User: Which surface of the target does this minibinder cover? The target is coronafacic acid dehydratase from Pseudomonas savastanoi pv. glycinea.

Target sequence: MSLPESDKQPRAQRTMGFTELKTWLRHRHPMVYLDRVLDYEPGVQIKTLMAVSGQTDALAGHFPERAIYPASHLMQAISQSAIILFQLSTSRLAGDEVTLVGSIKSRFTRPVVPGDLVIFQLDCESLRPDFFTFSCRATVDGRSVGMLKGSLVRKSLADLGEHLW

Starting binder: GVEVDLNLTYIDSETGEIMDIDLPIKDAFTDDPEKLREIKREVARQLRKKVEENGLPESEAKMLLSIIFDIPVEELN

The predicted pose of the binder on its target:
């Protein structure tokens, strides 16, 4: 029987640095959009971080007040966060498996700019071995910059073929 | 046939306008490899149409394919 006080202590955060988190993704440099996993609970939630660098927006020119990080890139970061949580909550994707987005609905309500640290809080809403729904809140400095709800389905990569574009 | 209804409000990266993507989840549950290939072709076709007819930048279309199919952008050629 553990000491009574151990039951009341806060749970230790489960973190991943960049080297560890990228092992959960098919994406490679420079297409890994997350810098840290700040906490996770399989089947429940994941919190991730993306640091928006001015080097990423160097081609956008010299208008920092108008250098807005694209919403599609925020969606990619959220998708990568969801893919990590899905695998943590079920099993790692096999080498020939991917996820297929079943749905995404998102709203980005405040621009994200170079220098921002974006926190993505994802919550699991339903979970099956091959299917996952989730919601996400994205924040910078505690202020909301967007929300997303989505779903992922586990699929074989071979069934999708090659040469999408 | 497959039902894919890609509902995309184009996002202008300079203005930060809002983006929505809505794919029917029912088509995503199929385990039929031929239907999965049809979904992929139809999503790509709809995105190419938006590039050609609605001003969607090709780079954004590739990012959306990467998101939808979990394929790194550099592999989309």
């Amino acid at each position: 029987m553990s000491l009574p006080e151990s039951d009341k202590q806060p749970r230790a955060q489960r973190t991943m640095g960049f080297t560890e988190l990228k092992t959960w993704l098919r994406h490679r440099h420079p297409m890994v959009y997350l810098d840290r996993v700040l906490d996770y609970e399989p089947g429940v939630q994941i919190k991730t971080l993306m640091a928006v660098s001015g080097q990423t927006d160097a081609l956008a020119g010299h208008f920092p007040e108008r250098a807005i990080y694209p919403a599609s890139h925020l969606m990619q970061a959220i998708s990568q966060s969801a893919i990590i949580l899905f695998q943590l909550s079920t099993s790692r994707l096999a080498g020939d498996e991917v996820t297929l987005v079943g749905s995404i609905k998102s709203r980005f309500t405040r621009p994200v700019v170079p220098g921002d640290l974006v926190i993505f809080q994802l919550d699991c809403e339903s979970l099956r071995p091959d299917f996952f729904t989730f919601s996400c809140r994205a924040t910078v400095d505690g202020r909301s910059v967007g929300m997303l709800k989505g779903s992922l389905v586990r699929k074989s990569l071979a069934d999708l073929g090659e040469h999408l574009w | 046939g497959v039902e894919v209804d890609l509902n995309l409000t184009y996002i202008d990266s300079e203005t930060g306008e809002i983006m929505d993507i809505d794919l029917p989840i029912k088509d995503a549950f199929t385990d039929d490899p031929e239907k999965l290939r049809e979904i992929k072709r139809e999503v790509a076709r709809q995105l190419r149409k938006k590039v050609e007819e609605n001003g969607l930048p090709e780079s954004e279309a590739k990012m959306l394919l990467s998101i939808i199919f979990d394929i790194p952008v550099e592999e989309l050629n």

Model: It covers a target strand around V101, a helix bearing S72, M75 and Q76, and the C-terminal tail ending in L164 and W165. The binder's second helix lies against the target helix, and both binder helices surround W165. Every structure and outcome here is a model's prediction, with nothing measured in an assay. Each round is compared with the parent, the best design so far.

User: What do L47->F, V73->G and L76->V do to the binder?

Model: The variant ranks far lower, so the parent stays. L47, V73 and L76 rest against the target's W165, M31 and L164, respectively. Resizing them may spoil that fit, but the variant has no reliable pose to inspect.

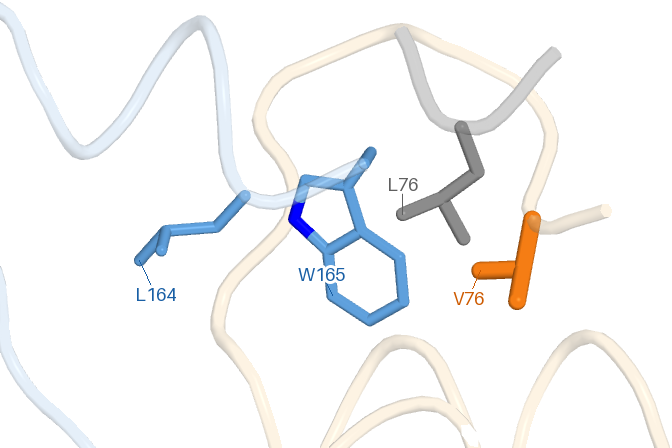
L76->V near target L164 and W165, with the old side chain gray, the new one orange and target residues blue. Dashes in these pictures mark polar contacts in a single prediction; the description keeps to bonds found in a majority of the models.

User: And S13->T with I21->M?

Model: The modelled interface improves greatly, and this becomes the parent. In the first strand, S13 only grazes the target's I68, whereas threonine, with its extra methyl, meets I68 and P70. Position 21 has no consistent contact either way. Binder N7 and L8 also gain contacts with target S106. Neither change can be credited alone.

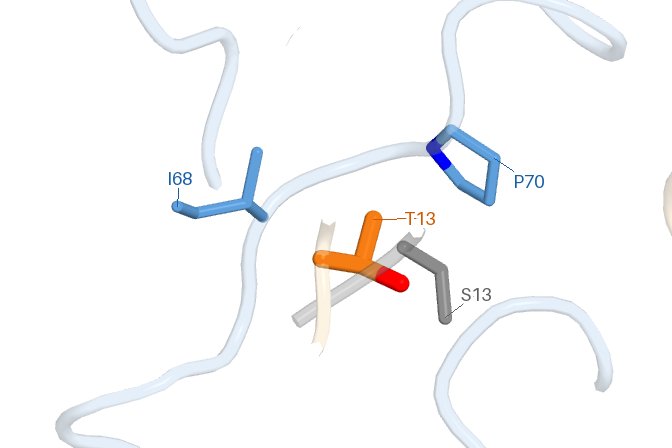
S13->T beside target I68 and P70.

User: What about I11->Y, F69->Y and D70->E?

Model: These are predicted to weaken binding sharply and are dropped. Position 11 loses its backbone pairing with target F108 and its contacts with neighboring residues. Y69 reaches target L100 and L160, while the longer E70 gives up a salt bridge to target R26 and meets H27 and I83. The pose shifts, and the first strand leaves target I104.

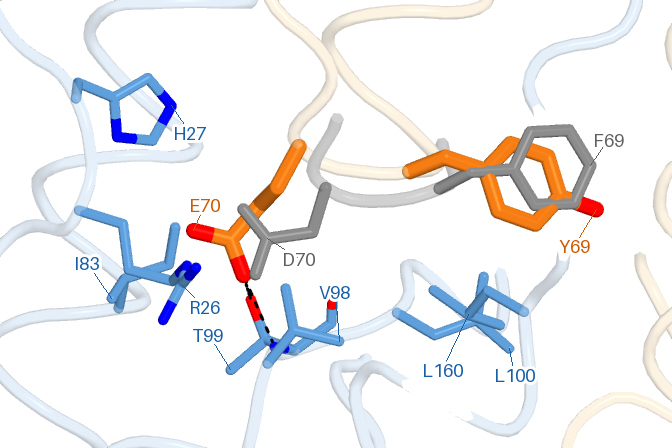
D70->E and F69->Y among target R26, H27, I83, T99, L100 and L160.

User: How do L6->E, A44->S and L64->I fare?

Model: They rank far lower, with no dependable pose. In the parent, L6 lies against target I104, L64 against S72 and M75, and A44 just brushes the tail. A charge beside nonpolar I104 is a plausible cost, though it isn't isolated.

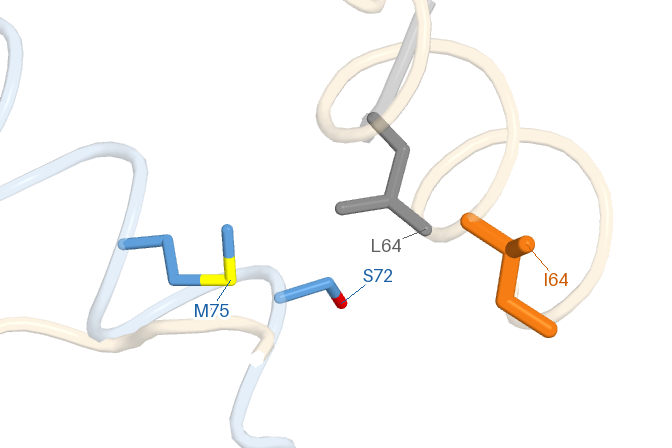
L64->I, laid onto the parent's pose, near target S72 and M75.

User: What happens with D5->Y, N7->V and Y10->L in the first strand?

Model: The modelled interface deteriorates badly. Position 5 loses its backbone pairing with target I104, while position 7 keeps that partner but loses S106. L10 finds no lasting contact, and binder L8 leaves target A71, S106 and F108. The pairing between strands appears to fray.

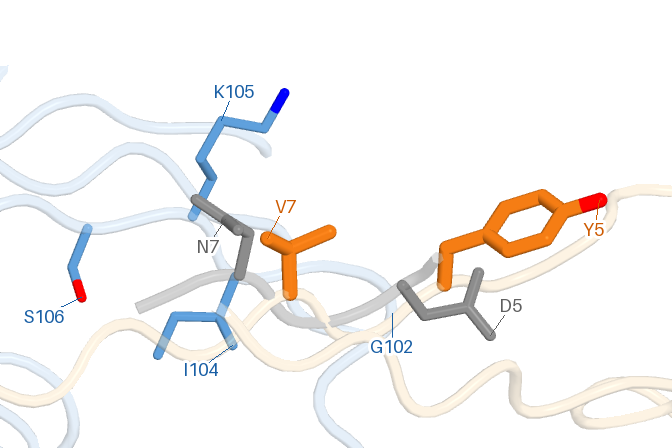
N7->V and D5->Y along target G102, I104, K105 and S106.

User: And L6->V, E60->N and E74->L?

Model: This design is predicted to bind much worse. The shorter V6 hardly reaches target I104. On the second helix, N60 hydrogen-bonds to target S72 but loses P70, and L74 loses a faint contact with M31. Binder I11 also unpairs from target F108.

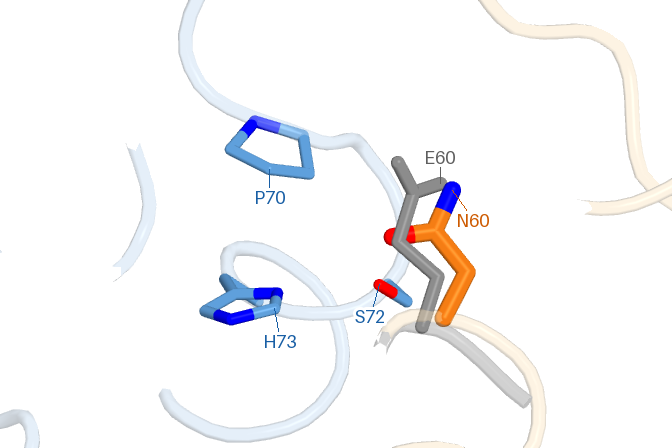
E60->N near target P70, S72 and H73.

User: What comes of F69->W with E75->R?

Model: The pair is predicted to be strongly deleterious. W69 makes fuller contact with target L100, but neighboring binder D70 loses target V98 and its hydrogen bond to the T99 backbone. R75 loses a marginal contact with the tail. The larger ring may displace the loop that follows it.

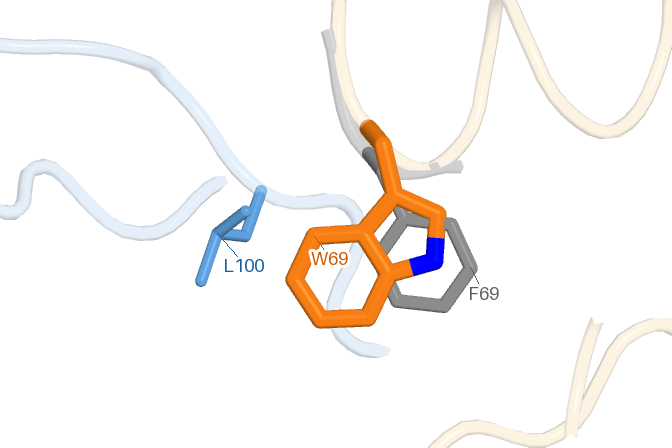
F69->W against target L100.

User: How about T13->S, R48->K and E60->D?

Model: The result ranks lower, and the parent stands. S13 still touches target I68 and P70, so those contacts don't require the methyl. On the first helix, K48 keeps target W165 but loses arginine's hydrogen bond to the L164 backbone. The shorter D60 bonds to target S72 and loses P70.

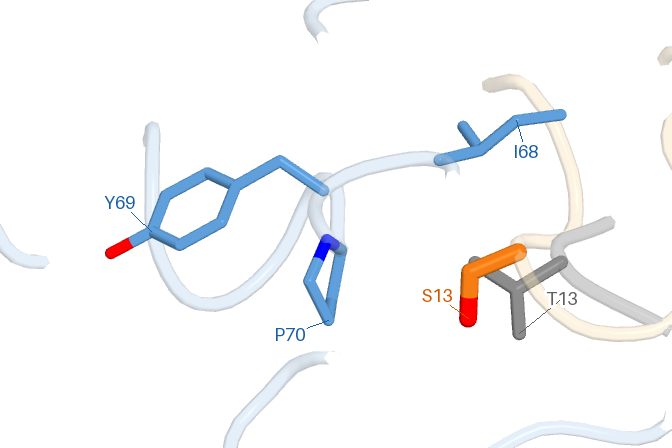
T13->S beside target I68, Y69 and P70.

User: What do D5->T, F29->H and R48->F bring?

Model: A large predicted weakening of binding. T5 preserves the pairing with target I104. Loop residue F29 spreads over target L100, V101, G102 and V153, whereas the more polar histidine keeps L100 and bonds to the V101 backbone. F48 loses the tail altogether, and its ring cannot donate arginine's hydrogen bond.

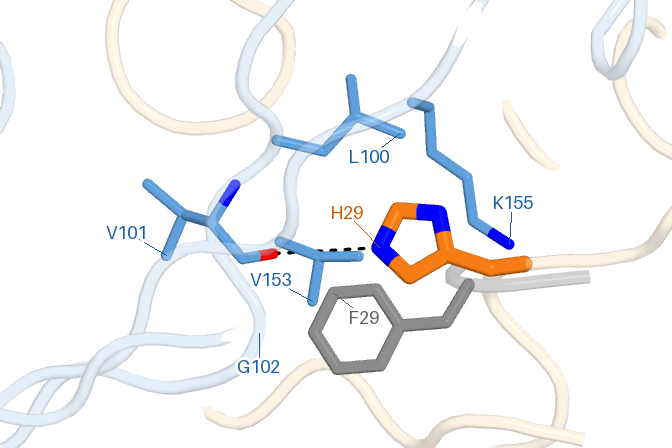
F29->H near target L100, V101, G102, V153 and K155.

User: And L47->I with I67->W?

Model: The design ranks far lower and yields no trustworthy pose. In the parent, L47 touches target W165, and I67 sits against M75 and Q76. Tryptophan may be too bulky between the helices, or the branching of isoleucine may disturb position 47.

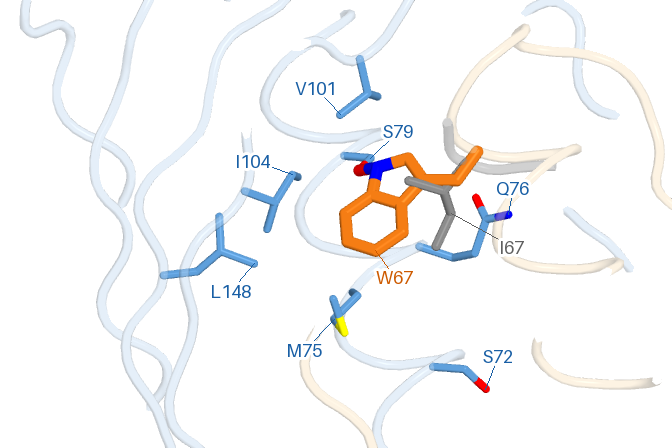
I67->W among target S72, M75, Q76, S79, V101 and I104.

User: What about T15->E, P24->L and D70->N?

Model: Together they are predicted to strengthen binding, and all carry forward. N70 gives up the salt bridge to target R26 but stays against V98 and T99, hydrogen-bonding to the latter. E15 has no stable partner, and L24 only skims target G102 and S103. The pose shifts: binder residues 5 to 7 leave target I104, while D12 forms a salt bridge with target R66. Replacing proline restores a backbone NH, which might help the second strand, but the contacts don't settle the cause.

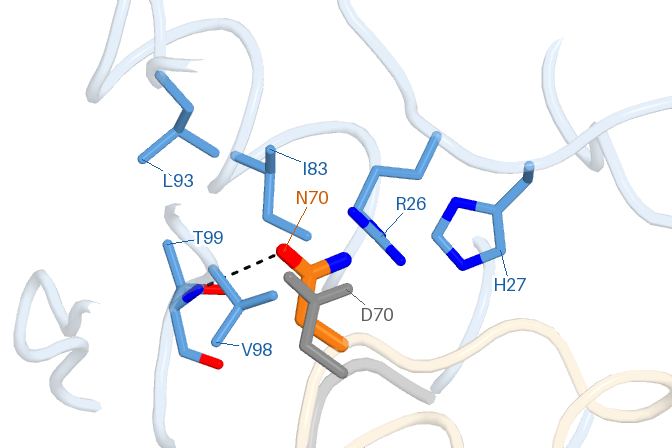
D70->N near target R26, H27, I83, V98 and T99.

User: How do E17->L, V73->E and E74->N compare with that parent?

Model: They rank higher, giving a new parent. L17 trades a hydrogen bond to the target's A71 backbone for nonpolar contact with F63. E73 keeps target M31 and adds hydrogen bonds to H27 and Y33, which valine's side chain cannot make. N74 also settles against M31. The second strand gains contacts, including a salt bridge from binder D22 to target R107, although binder D31 loses its bridge to target K155.

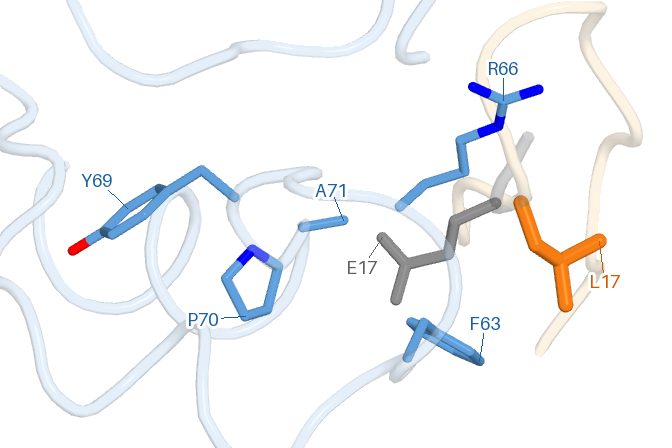
E17->L near target F63, R66, P70 and A71.

User: What is the effect of R37->Y and L76->I?

Model: They are predicted to be neutral, so the parent is kept. Y37 retains only a trace of arginine's contact with target D159 and L160. I76 loses backbone pairing with the tail but lies against target L164 and W165. The gains and losses may offset each other.

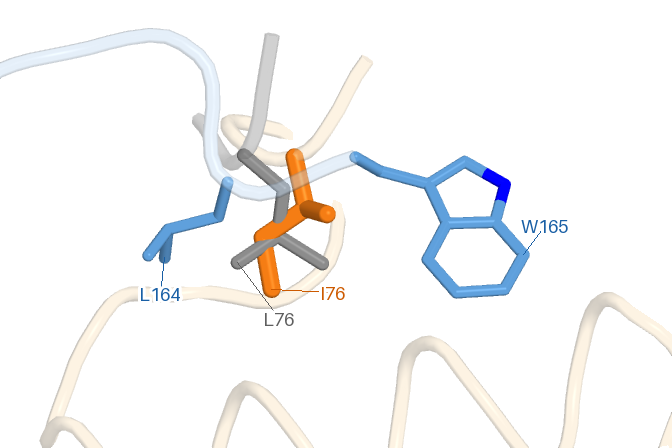
L76->I beside target L164 and W165.

User: And M19->F, R37->K and K40->M?

Model: The modelled interface deteriorates. In the second strand, F19 exchanges target S72 for A71, M75 and F108. However, K37 loses the tail, and M40 stays against it without lysine's hydrogen bonds to the target L160 and E162 backbones. Those polar losses may outweigh the added nonpolar contact.

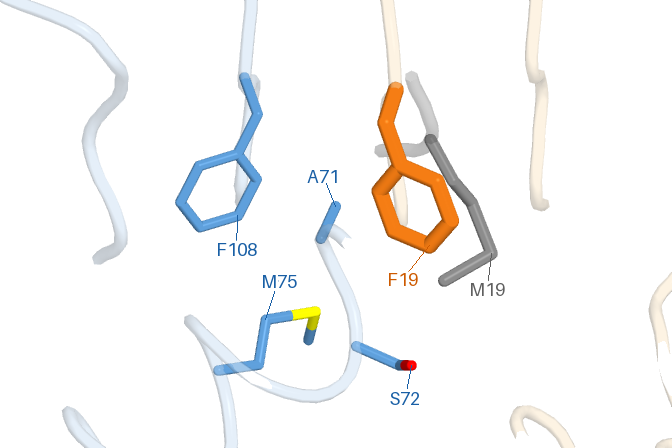
M19->F among target A71, S72, M75 and F108.

User: What follows from L23->V, R48->Y and L76->R?

Model: The variant is predicted to bind worse. V23 stays paired with target I104 but no longer reaches V101. Y48 loses target W165, and R76 loses both L164 and W165. Releasing the tail at both positions is a likely cost.

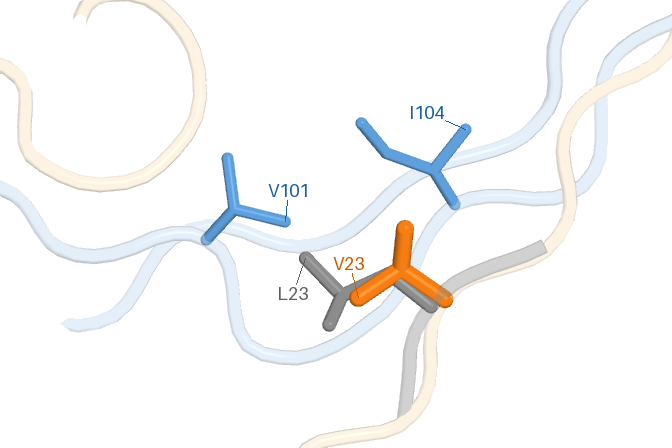
L23->V near target V101 and I104.

User: What about M63->I and I67->Y in the second helix?

Model: They rank lower. I63 keeps target S72 and H73 but loses Y33 and Q76, which the longer methionine reaches. Y67 keeps target M75 and extends to S79, V101 and I104, also leaving Q76. Its wider reach doesn't rescue the pair.

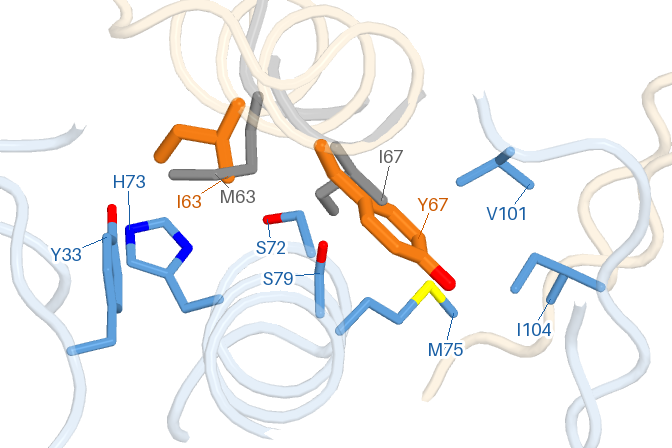
I67->Y and M63->I among target Y33, S72, H73, M75, S79, V101 and I104.

User: And R37->A with L76->F?

Model: These are predicted to be deleterious. A37 is too short to hold target D159 and L160. F76 touches target L164 and W165 without the backbone pairing. Binder P33, L36 and K40 also lose tail contacts, suggesting a looser fit along the first helix.

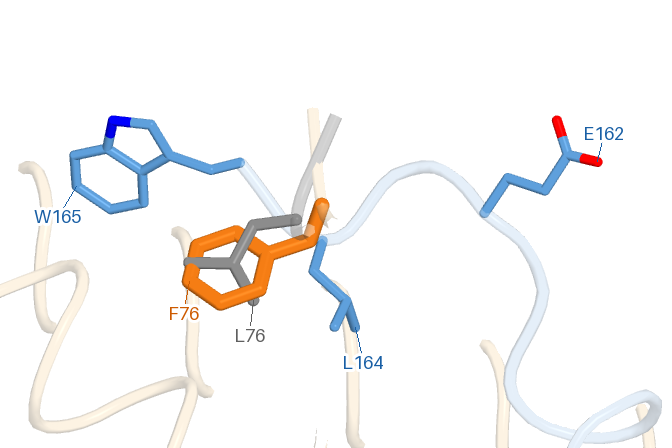
L76->F near target E162, L164 and W165.

User: Which design comes out best, and what does this target want?

Model: The best carries S13->T, T15->E, E17->L, I21->M, P24->L, D70->N, V73->E and E74->N. It ranks far higher than the start, with a confidently predicted interface.

Final binder: GVEVDLNLTYIDTEEGLIMDMDLLIKDAFTDDPEKLREIKREVARQLRKKVEENGLPESEAKMLLSIIFNIPENELN

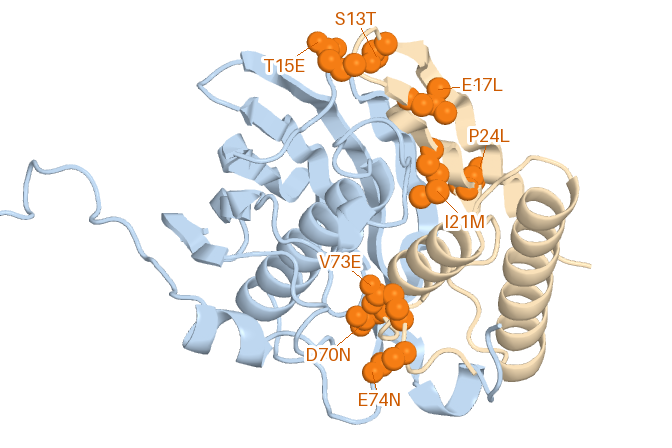
The final complex, with the target pale blue, the binder pale orange and side chains that differ from the start as orange spheres.

The predictions favor a binder strand, residues 20 to 25, bonded along the target backbone from G102 to F108. Nonpolar L17, M21, L23 and F29 cover the target's F63, I104, V101 and V153, respectively, and acidic D22 meets target R107.

Against the target helix, they favor flexible M63 and aliphatic I67. The following binder loop suits polar side chains, with N70 bonding to target T99 and E73 to H27 and Y33.

At the target's tail, they favor binder K40 and R48 donating hydrogen bonds to the backbone, L47 against W165, and leucine or perhaps isoleucine at position 76. Binder R37 contributes contacts but is replaceable in one combination.

They disfavor larger aromatics at binder positions 67 and 69, replacing L47 or R48, and charge at 76. Every round combines changes, so these preferences are inferences about individual positions.